Researcher: The target comes from an integrase DNA-binding domain-containing protein of Rhodobacterales: MATLNPNTHVLLDGEVKVYKRPNSKRWQATFKIDEHWIRISTGKRDLEEAKTVAREQYLDYRFRAKHDLTVVTKRFEDVAL

The starting design is an 89-residue minibinder: MSFFKVFFAALKKLGLPEEFMNAVKKAAGELEKEKDLDMDAAIKIMIRYFDRFMRAVKRAKSKKELRREARRITRDFRRDARRLARRAQ

This is the structural model for those sequences.
């Protein structure tokens, strides 16, 4: 269940969280990629800017993980018959 | 929004031919211009369609088969993107 409080914000139906640590001026983000929790600093003091960074990083990590495991070994150019 | 750029870069790394890249970018343009866009829904669509393109690349046994599947996936992406854009209006 997603619960709003001033220091934790949930995105993408719980897939991404944006939060502040005590004594931190900048927002952190956490999300799960292939059974591993990733934590990053967004580098942003503004919440909406931090949410944007969190979404972008989630997408980048997600696509990179899939490329590394499945697609890197085969591409359109490499399909031969 | 820069998550569109992340999506396009990911599709390019799959080796998606330019005609499909251009079609996907044009359809995504319908989303980019909406000021009330549901960003989470857009990201879910991008994840779904990246996964579909990736599976098509993995499964294809020829360039002809891959182009046929990519054409179908691109058509479906256009439909879903337009539907989401209309909801944001």
């Amino acid at each position: 269940m997603a619960t709003l409080n001033p220091n934790t914000h949930v995105l993408l139906d719980g897939e991404v969280k944006v939060y502040k640590r005590p004594n931190s001026k900048r927002w952190q983000a956490t999300f799960k990629i292939d059974e591993h929790w990733i934590r990053i600093s967004t580098g942003k003091r503004d919440l909406e800017e931090a949410k944007t960074v969190a979404r972008e990083q989630y997408l980048d990590y997600r696509f990179r993980a899939k490329h590394d495991l499945t697609v890197v070994t085969k591409r359109f150019e490499d399909v031969a018959l | 929004m820069s998550f569109f750029k992340v999506f396009f870069a990911a599709l390019k790394k799959l080796g998606l031919p330019e005609e499909f890249m251009n079609a996907v970018k044009k359809a995504a343009g319908e989303l980019e211009k909406e000021k009330d866009l549901d960003m989470d829904a857009a990201i879910k669509i991008m994840i779904r369609y990246f996964d579909r393109f990736m599976r098509a690349v993995k499964r294809a046994k020829s360039k002809k088969e891959l182009r046929r599947e990519a054409r179908r996936i691109t058509r479906d992406f256009r439909r879903d993107a337009r539907r989401l854009a209309r909801r944001a209006q």

Where do they meet?

Modeller: The binder's first and third helices lie against a target helix bearing R55, L59 and F63. At one end, binder D40 and K44 reach the target's L12 and D13 loop; at the other, binder loop residues and helix 4 meet target F76. All structures and outcomes here are computed by prediction, not measured in an assay. Each variant is compared with the reference, the best design up to that point.

Researcher: Does predicted binding survive F to W at position 7 intact?

Modeller: No, it weakens. The larger ring still rests on target F63, but the pose shifts and binder L14, L16 and P17 lose their hold on target F76. Extra bulk here may lever the binder away from that patch.

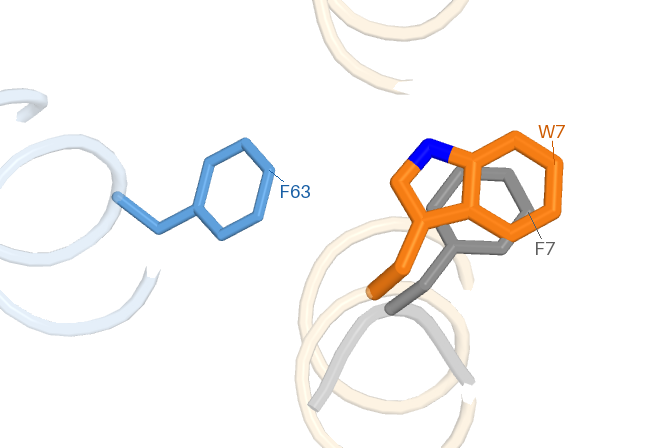
F to W at position 7 beside target F63, with the old side chain gray, the new one orange and target residues blue. Here and below, any dashes link polar atoms that lie close in one sampled model; the text counts only contacts that most of the models share.

Researcher: Is I to L at position 43, in helix 3, a gain, a loss or neutral?

Modeller: A predicted loss. Leucine keeps isoleucine's packing against target L12 and R55 and adds target L59, so the contacts don't explain the drop. Touching more of the target is not necessarily fitting it better.

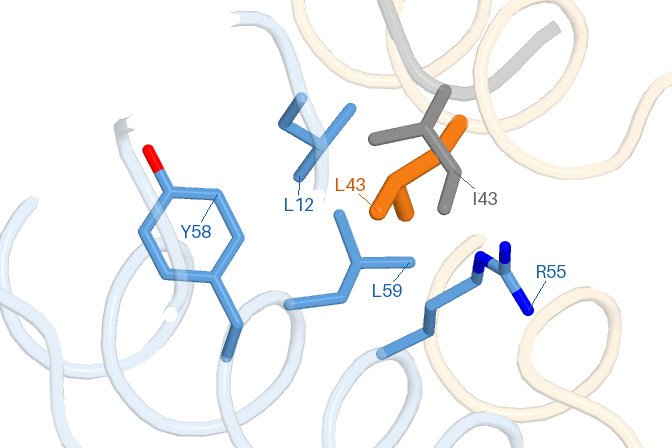
I to L at position 43, with target L12, R55, Y58 and L59.

Researcher: Does G to W at position 15, with D to F at position 40, undermine what the reference does well?

Modeller: Yes, severely: the prediction no longer places the binder with any confidence. Binder G15, in a loop, only grazes target F76 and E77, whereas binder D40 forms a salt bridge with target R55 and a hydrogen bond to the target's L12 backbone. Phenylalanine can make neither bond, though the tryptophan could also be responsible.

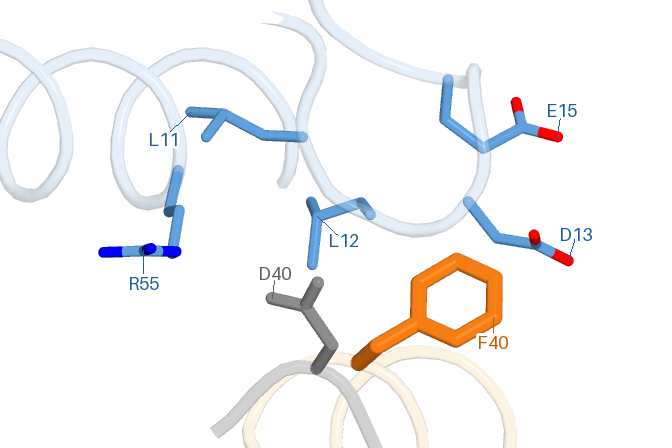
D to F at position 40, with target L11, L12, D13, E15 and R55.

Researcher: Does binding come through A to V at position 10 and K to G at position 44 intact?

Modeller: No, it is predicted to be far weaker, with no reliable pose. Binder A10 sits against target F63, where valine may be too bulky. Glycine removes binder K44's salt bridge to target D13 and tends to loosen helices. Either could account for it.

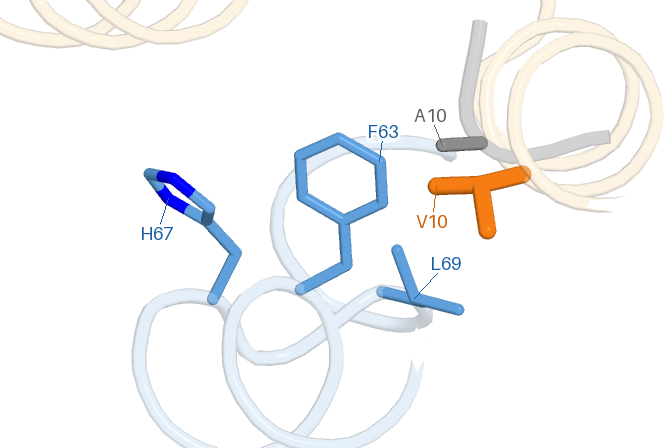
A to V at position 10, with target F63, H67 and L69.

Researcher: How would you label M to E at position 46?

Modeller: A loss in the model. Both side chains merely brush target L59 and F63 from helix 3, and binder F3 loses its contact with target E56. A negative charge is probably unwelcome beside that hydrophobic surface.

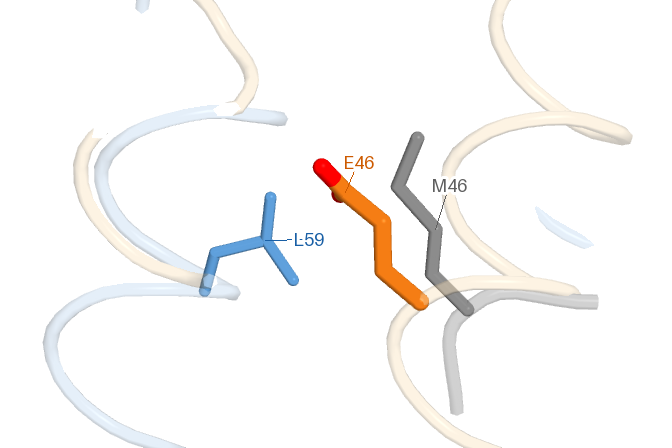
M to E at position 46, with target L59.

Researcher: Do K to E at position 13 and D to N at position 40 undercut the reference?

Modeller: Yes, predicted binding drops. Binder residue 13 trades packing on target H67 for a backbone hydrogen bond to target R75. Neutral N40 still touches target L12 but loses both the hydrogen bond there and the salt bridge to target R55. That is a plausible cause, though the two replacements aren't separated.

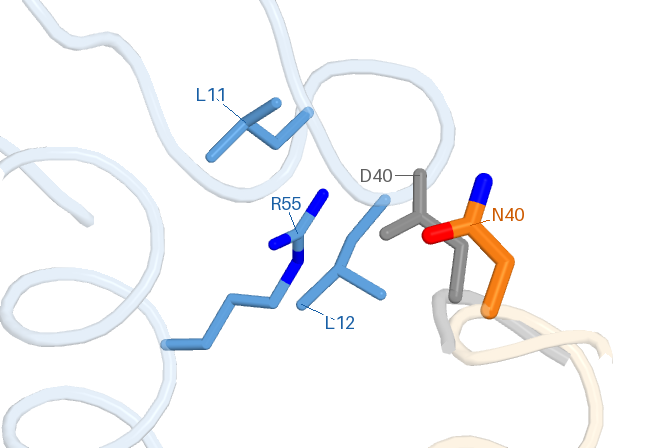
D to N at position 40, with target L11, L12 and R55.

Researcher: Does binding hold up under G to I at position 15 and K to Y at position 44?

Modeller: No, the modelled binding weakens. Binder I15 finds no steady contact. Y44 exchanges the salt bridge for hydrogen bonds to target D13 and the L12 backbone, and packs against L12. Meanwhile the pose shifts, and binder L14, L16 and P17 let go of target F76, which may outweigh the new bonds.

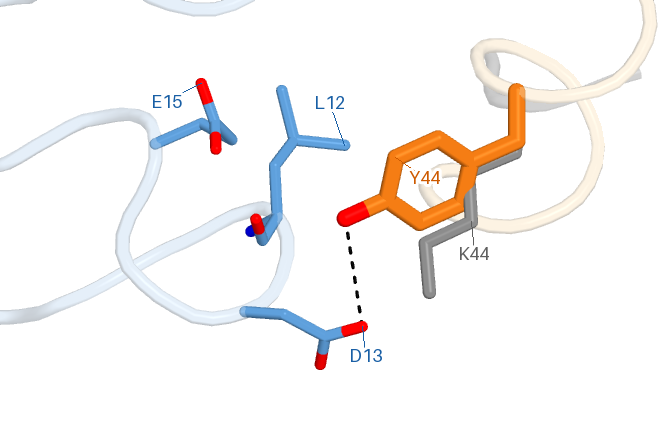
K to Y at position 44, with target L12, D13 and E15.

Researcher: Gain, loss or neutral for M to F at position 39 with V to A at position 57?

Modeller: A predicted gain, and this variant becomes the reference. Binder F39 packs on target R55 as methionine does. At the far end of helix 3, V57 lies against target K74, R75 and F76; A57 lies against V72 and F76, and its backbone hydrogen bond moves from K74 to R75. The pose shifts: binder P17 reaches target V79 and A80, and binder K13 bonds to target T73, while binder L14 and A70 lose their F76 contacts. The smaller alanine may let this target segment settle differently, but neither replacement can take sole credit.

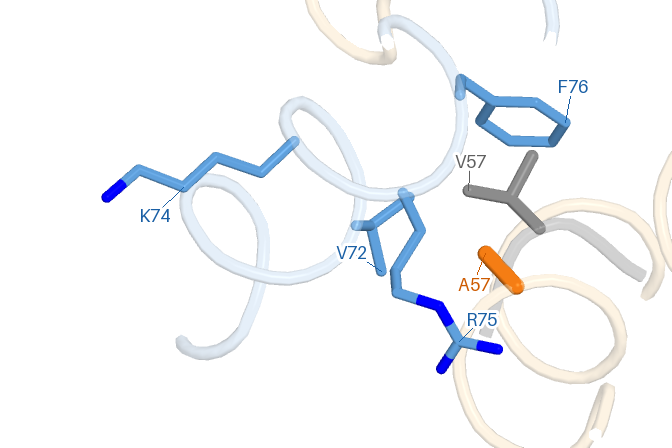
V to A at position 57, with target V72, K74, R75 and F76.

Researcher: Does V to I at position 6 erode what this reference does well?

Modeller: No, it keeps pace in the prediction. From helix 1, either side chain packs on target E56, L59, D60 and F63. The extra carbon seems to fit without adding anything, so valine stays.

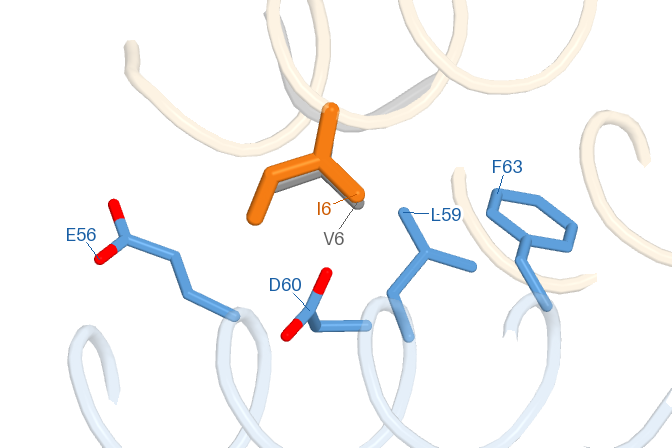
V to I at position 6, with target E56, L59, D60 and F63.

Researcher: Does binding survive L to M at position 14 with F to A at position 39?

Modeller: Yes, and it is predicted to improve, so both are carried forward. Binder L14, at the end of helix 1, only skims the target in the reference. M14 packs on target V72 and F76 and makes a backbone hydrogen bond to T73, perhaps because an unbranched, flexible chain fits there more easily. Binder A39 still touches target R55, so that contact needs no large side chain. The gain belongs to the pair.

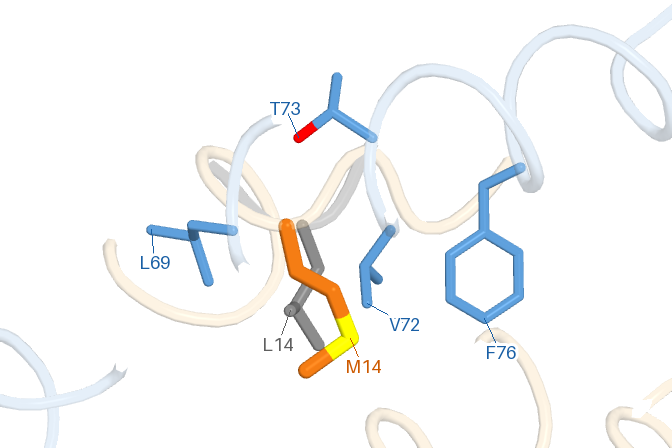
L to M at position 14, with target L69, V72, T73 and F76.

Researcher: What label does F to L at position 7 get?

Modeller: A large predicted loss. Leucine still touches target F63, but binder M14 loses its bond to target T73, and binder I47 its packing on target R62. The flat aromatic ring may seat the helices in a way leucine cannot.

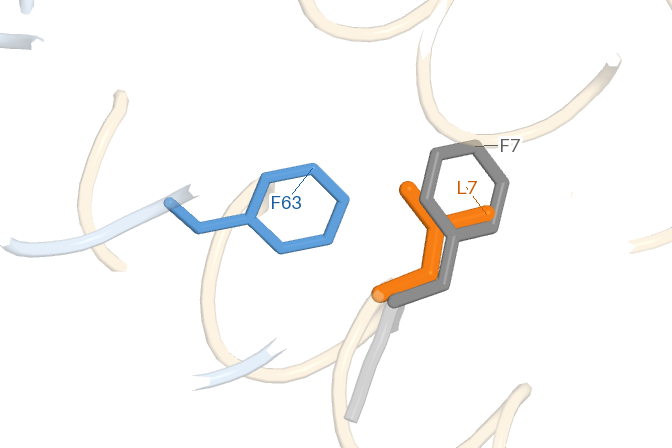
F to L at position 7, with target F63.

Researcher: Do S to D at position 2 and A to Y at position 60 undermine the reference?

Modeller: Yes, the computed binding is weaker. Binder D2 keeps the backbone hydrogen bond to target E56 but brings a negative charge close to that acid, where repulsion is likely. In the loop after helix 3, A60's faint contact with target R75 gives way to a tyrosine with no steady partner. Binder D51 also loses a salt bridge to target K66.

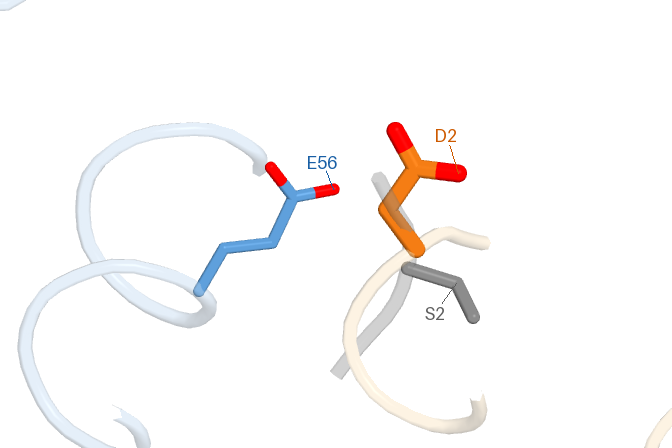
S to D at position 2, with target E56.

Researcher: Is binding intact after M to K at position 1 and D to Y at position 40?

Modeller: No, it falls sharply in the prediction. Binder M1 hardly meets target E56, and lysine makes no lasting contact. Y40 packs on target L12 but gives up the backbone hydrogen bond and the salt bridge to target R55. Each variant lacking D40 fares worse, which points to the aspartate, although each also carries a second replacement.

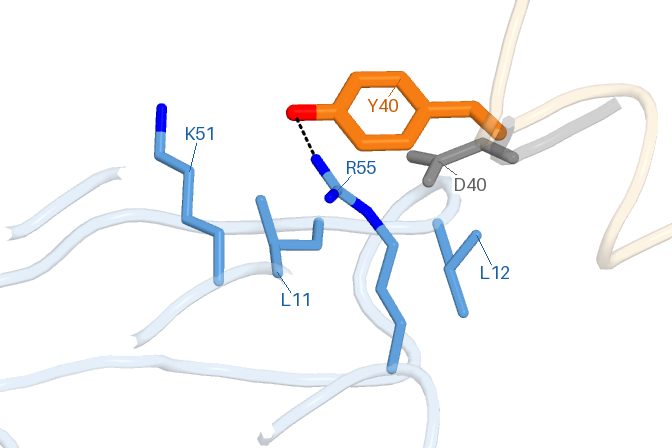
D to Y at position 40, with target L11, L12, K51 and R55.

Researcher: How do you label I to D at position 43 with A to T at position 57?

Modeller: A large loss in the model. Binder T57 keeps alanine's contacts. D43 still touches target L12 and turns the packing on R55 into a salt bridge, but binder D40 now sits near the like charge of target D13, and the binder's D51 loses its bridge to target K66. Crowding acids into a spot that held a hydrophobic side chain may cost more than the new bridge returns.

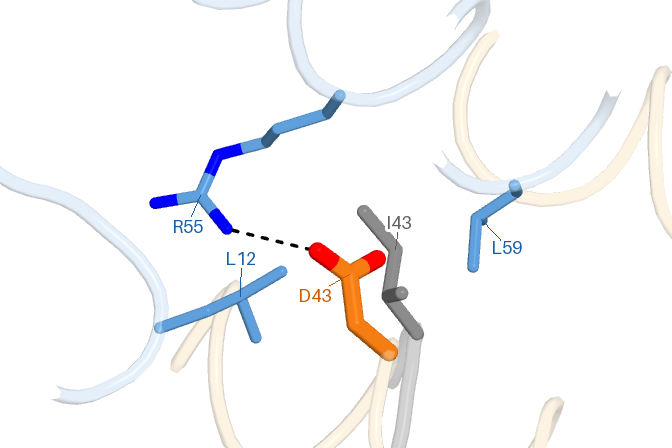
I to D at position 43, with target L12, R55 and L59.

Researcher: Does F to M at position 7 compromise the reference?

Modeller: Yes, predicted binding is much weaker. Methionine scarcely touches target F63, and farther away binder K13 and P17 lose target L69 and V79. With tryptophan and leucine also falling short, the position appears to need phenylalanine's size and shape, beyond simple hydrophobicity.

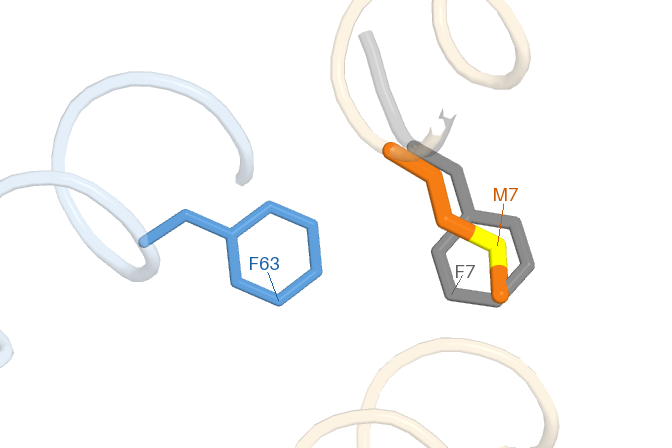
F to M at position 7, with target F63.

Researcher: Does binding survive F to H at position 50?

Modeller: Yes, and the prediction improves, making this the reference. Binder F50, in helix 3, packs on target F63 and K66; histidine keeps only F63. A smaller, more polar ring may suit the charged edge of this patch, but no added contact accounts for the gain.

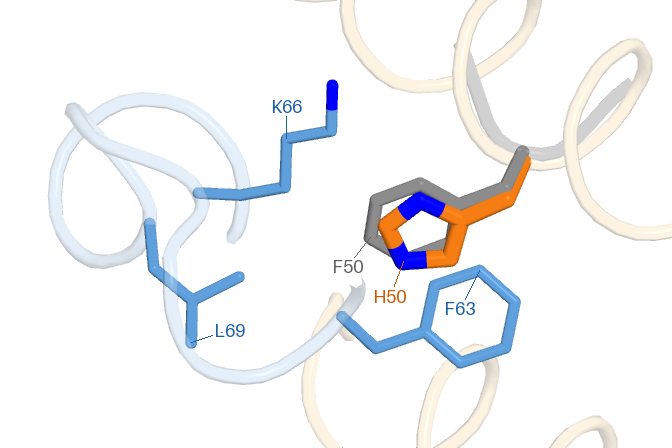
F to H at position 50, with target F63, K66 and L69.

Researcher: On this reference, is V to I at position 6 a gain, a loss or neutral?

Modeller: Neutral in the prediction, as before. The packing on target E56, L59, D60 and F63 is unchanged, and valine is retained.

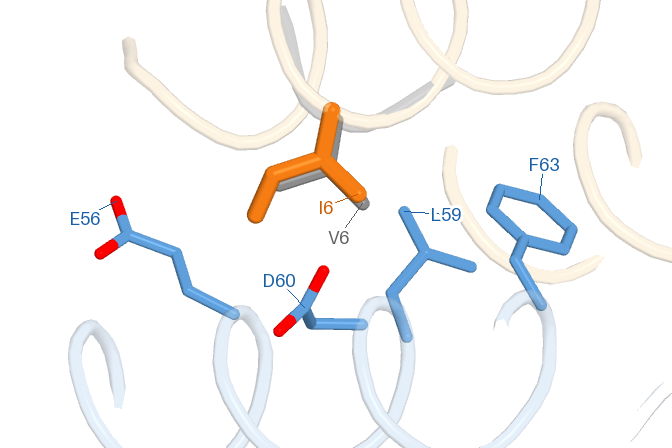
V to I at position 6, with target E56, L59, D60 and F63.

Researcher: Does F to W at position 7, with L to M at position 16, undermine the reference?

Modeller: Yes, modelled binding declines. Binder W7 stays on target F63, and M16 on target F76, but binder V6 loses F63 and binder M14 loses its bond to target T73. This fits tryptophan's earlier result, though the methionine may contribute.

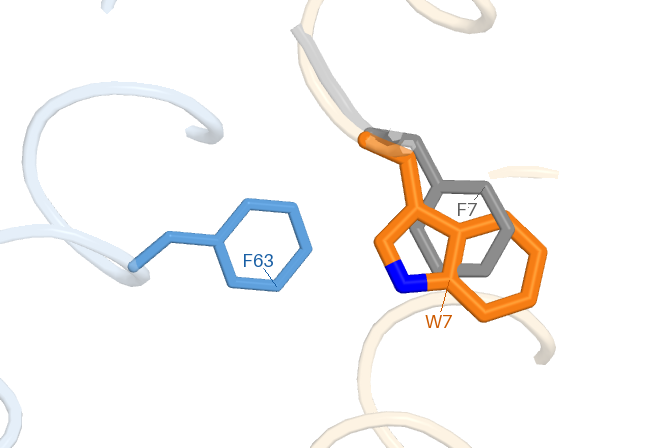
F to W at position 7, with target F63.

Researcher: Does binding survive V to I at position 24 and I to L at position 45?

Modeller: Yes, it is predicted to stay about the same. These binder positions, in helices 2 and 3, have no steady target contact before or after, and both replacements are conservative. The reference stands.

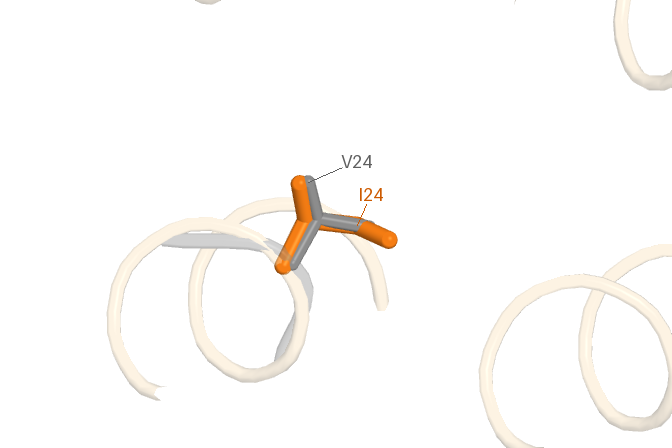
V to I at position 24, with no target residue close enough to be drawn.

Researcher: Which design is best overall?

Modeller: The one with M14, A39, H50 and A57. Its predicted interface is confident, and it ranks far above the start: MSFFKVFFAALKKMGLPEEFMNAVKKAAGELEKEKDLDADAAIKIMIRYHDRFMRAAKRAKSKKELRREARRITRDFRRDARRLARRAQ

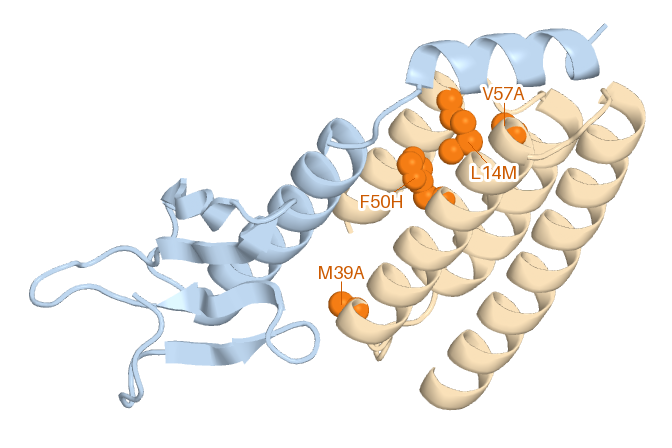
The whole final complex, with the target pale blue, the binder pale orange and side chains that differ from the start as orange spheres.

Researcher: What does this target want from a binder?

Modeller: Around target F63, the predictions favor phenylalanine at binder position 7, flanked by valine or isoleucine at 6 and alanine at 10, with histidine preferred over phenylalanine at 50. Around target V72 and F76, they favor methionine at 14 and a small alanine at 57, each introduced alongside another replacement, with binder L16 and P17 helping to cover F76. At target L12, D13 and R55, they favor aspartate at binder position 40, isoleucine at 43 and lysine at 44, while alanine is enough at 39.

The predictions disfavor tryptophan, leucine or methionine at binder position 7, and an acid at 46. Paired replacements also argue against acids at 2 and 43, bulky residues in place of binder G15, and giving up the salt bridges to target R55 and D13. Extra contacts at one end are no reason to accept a lost hold on target F76 at the other.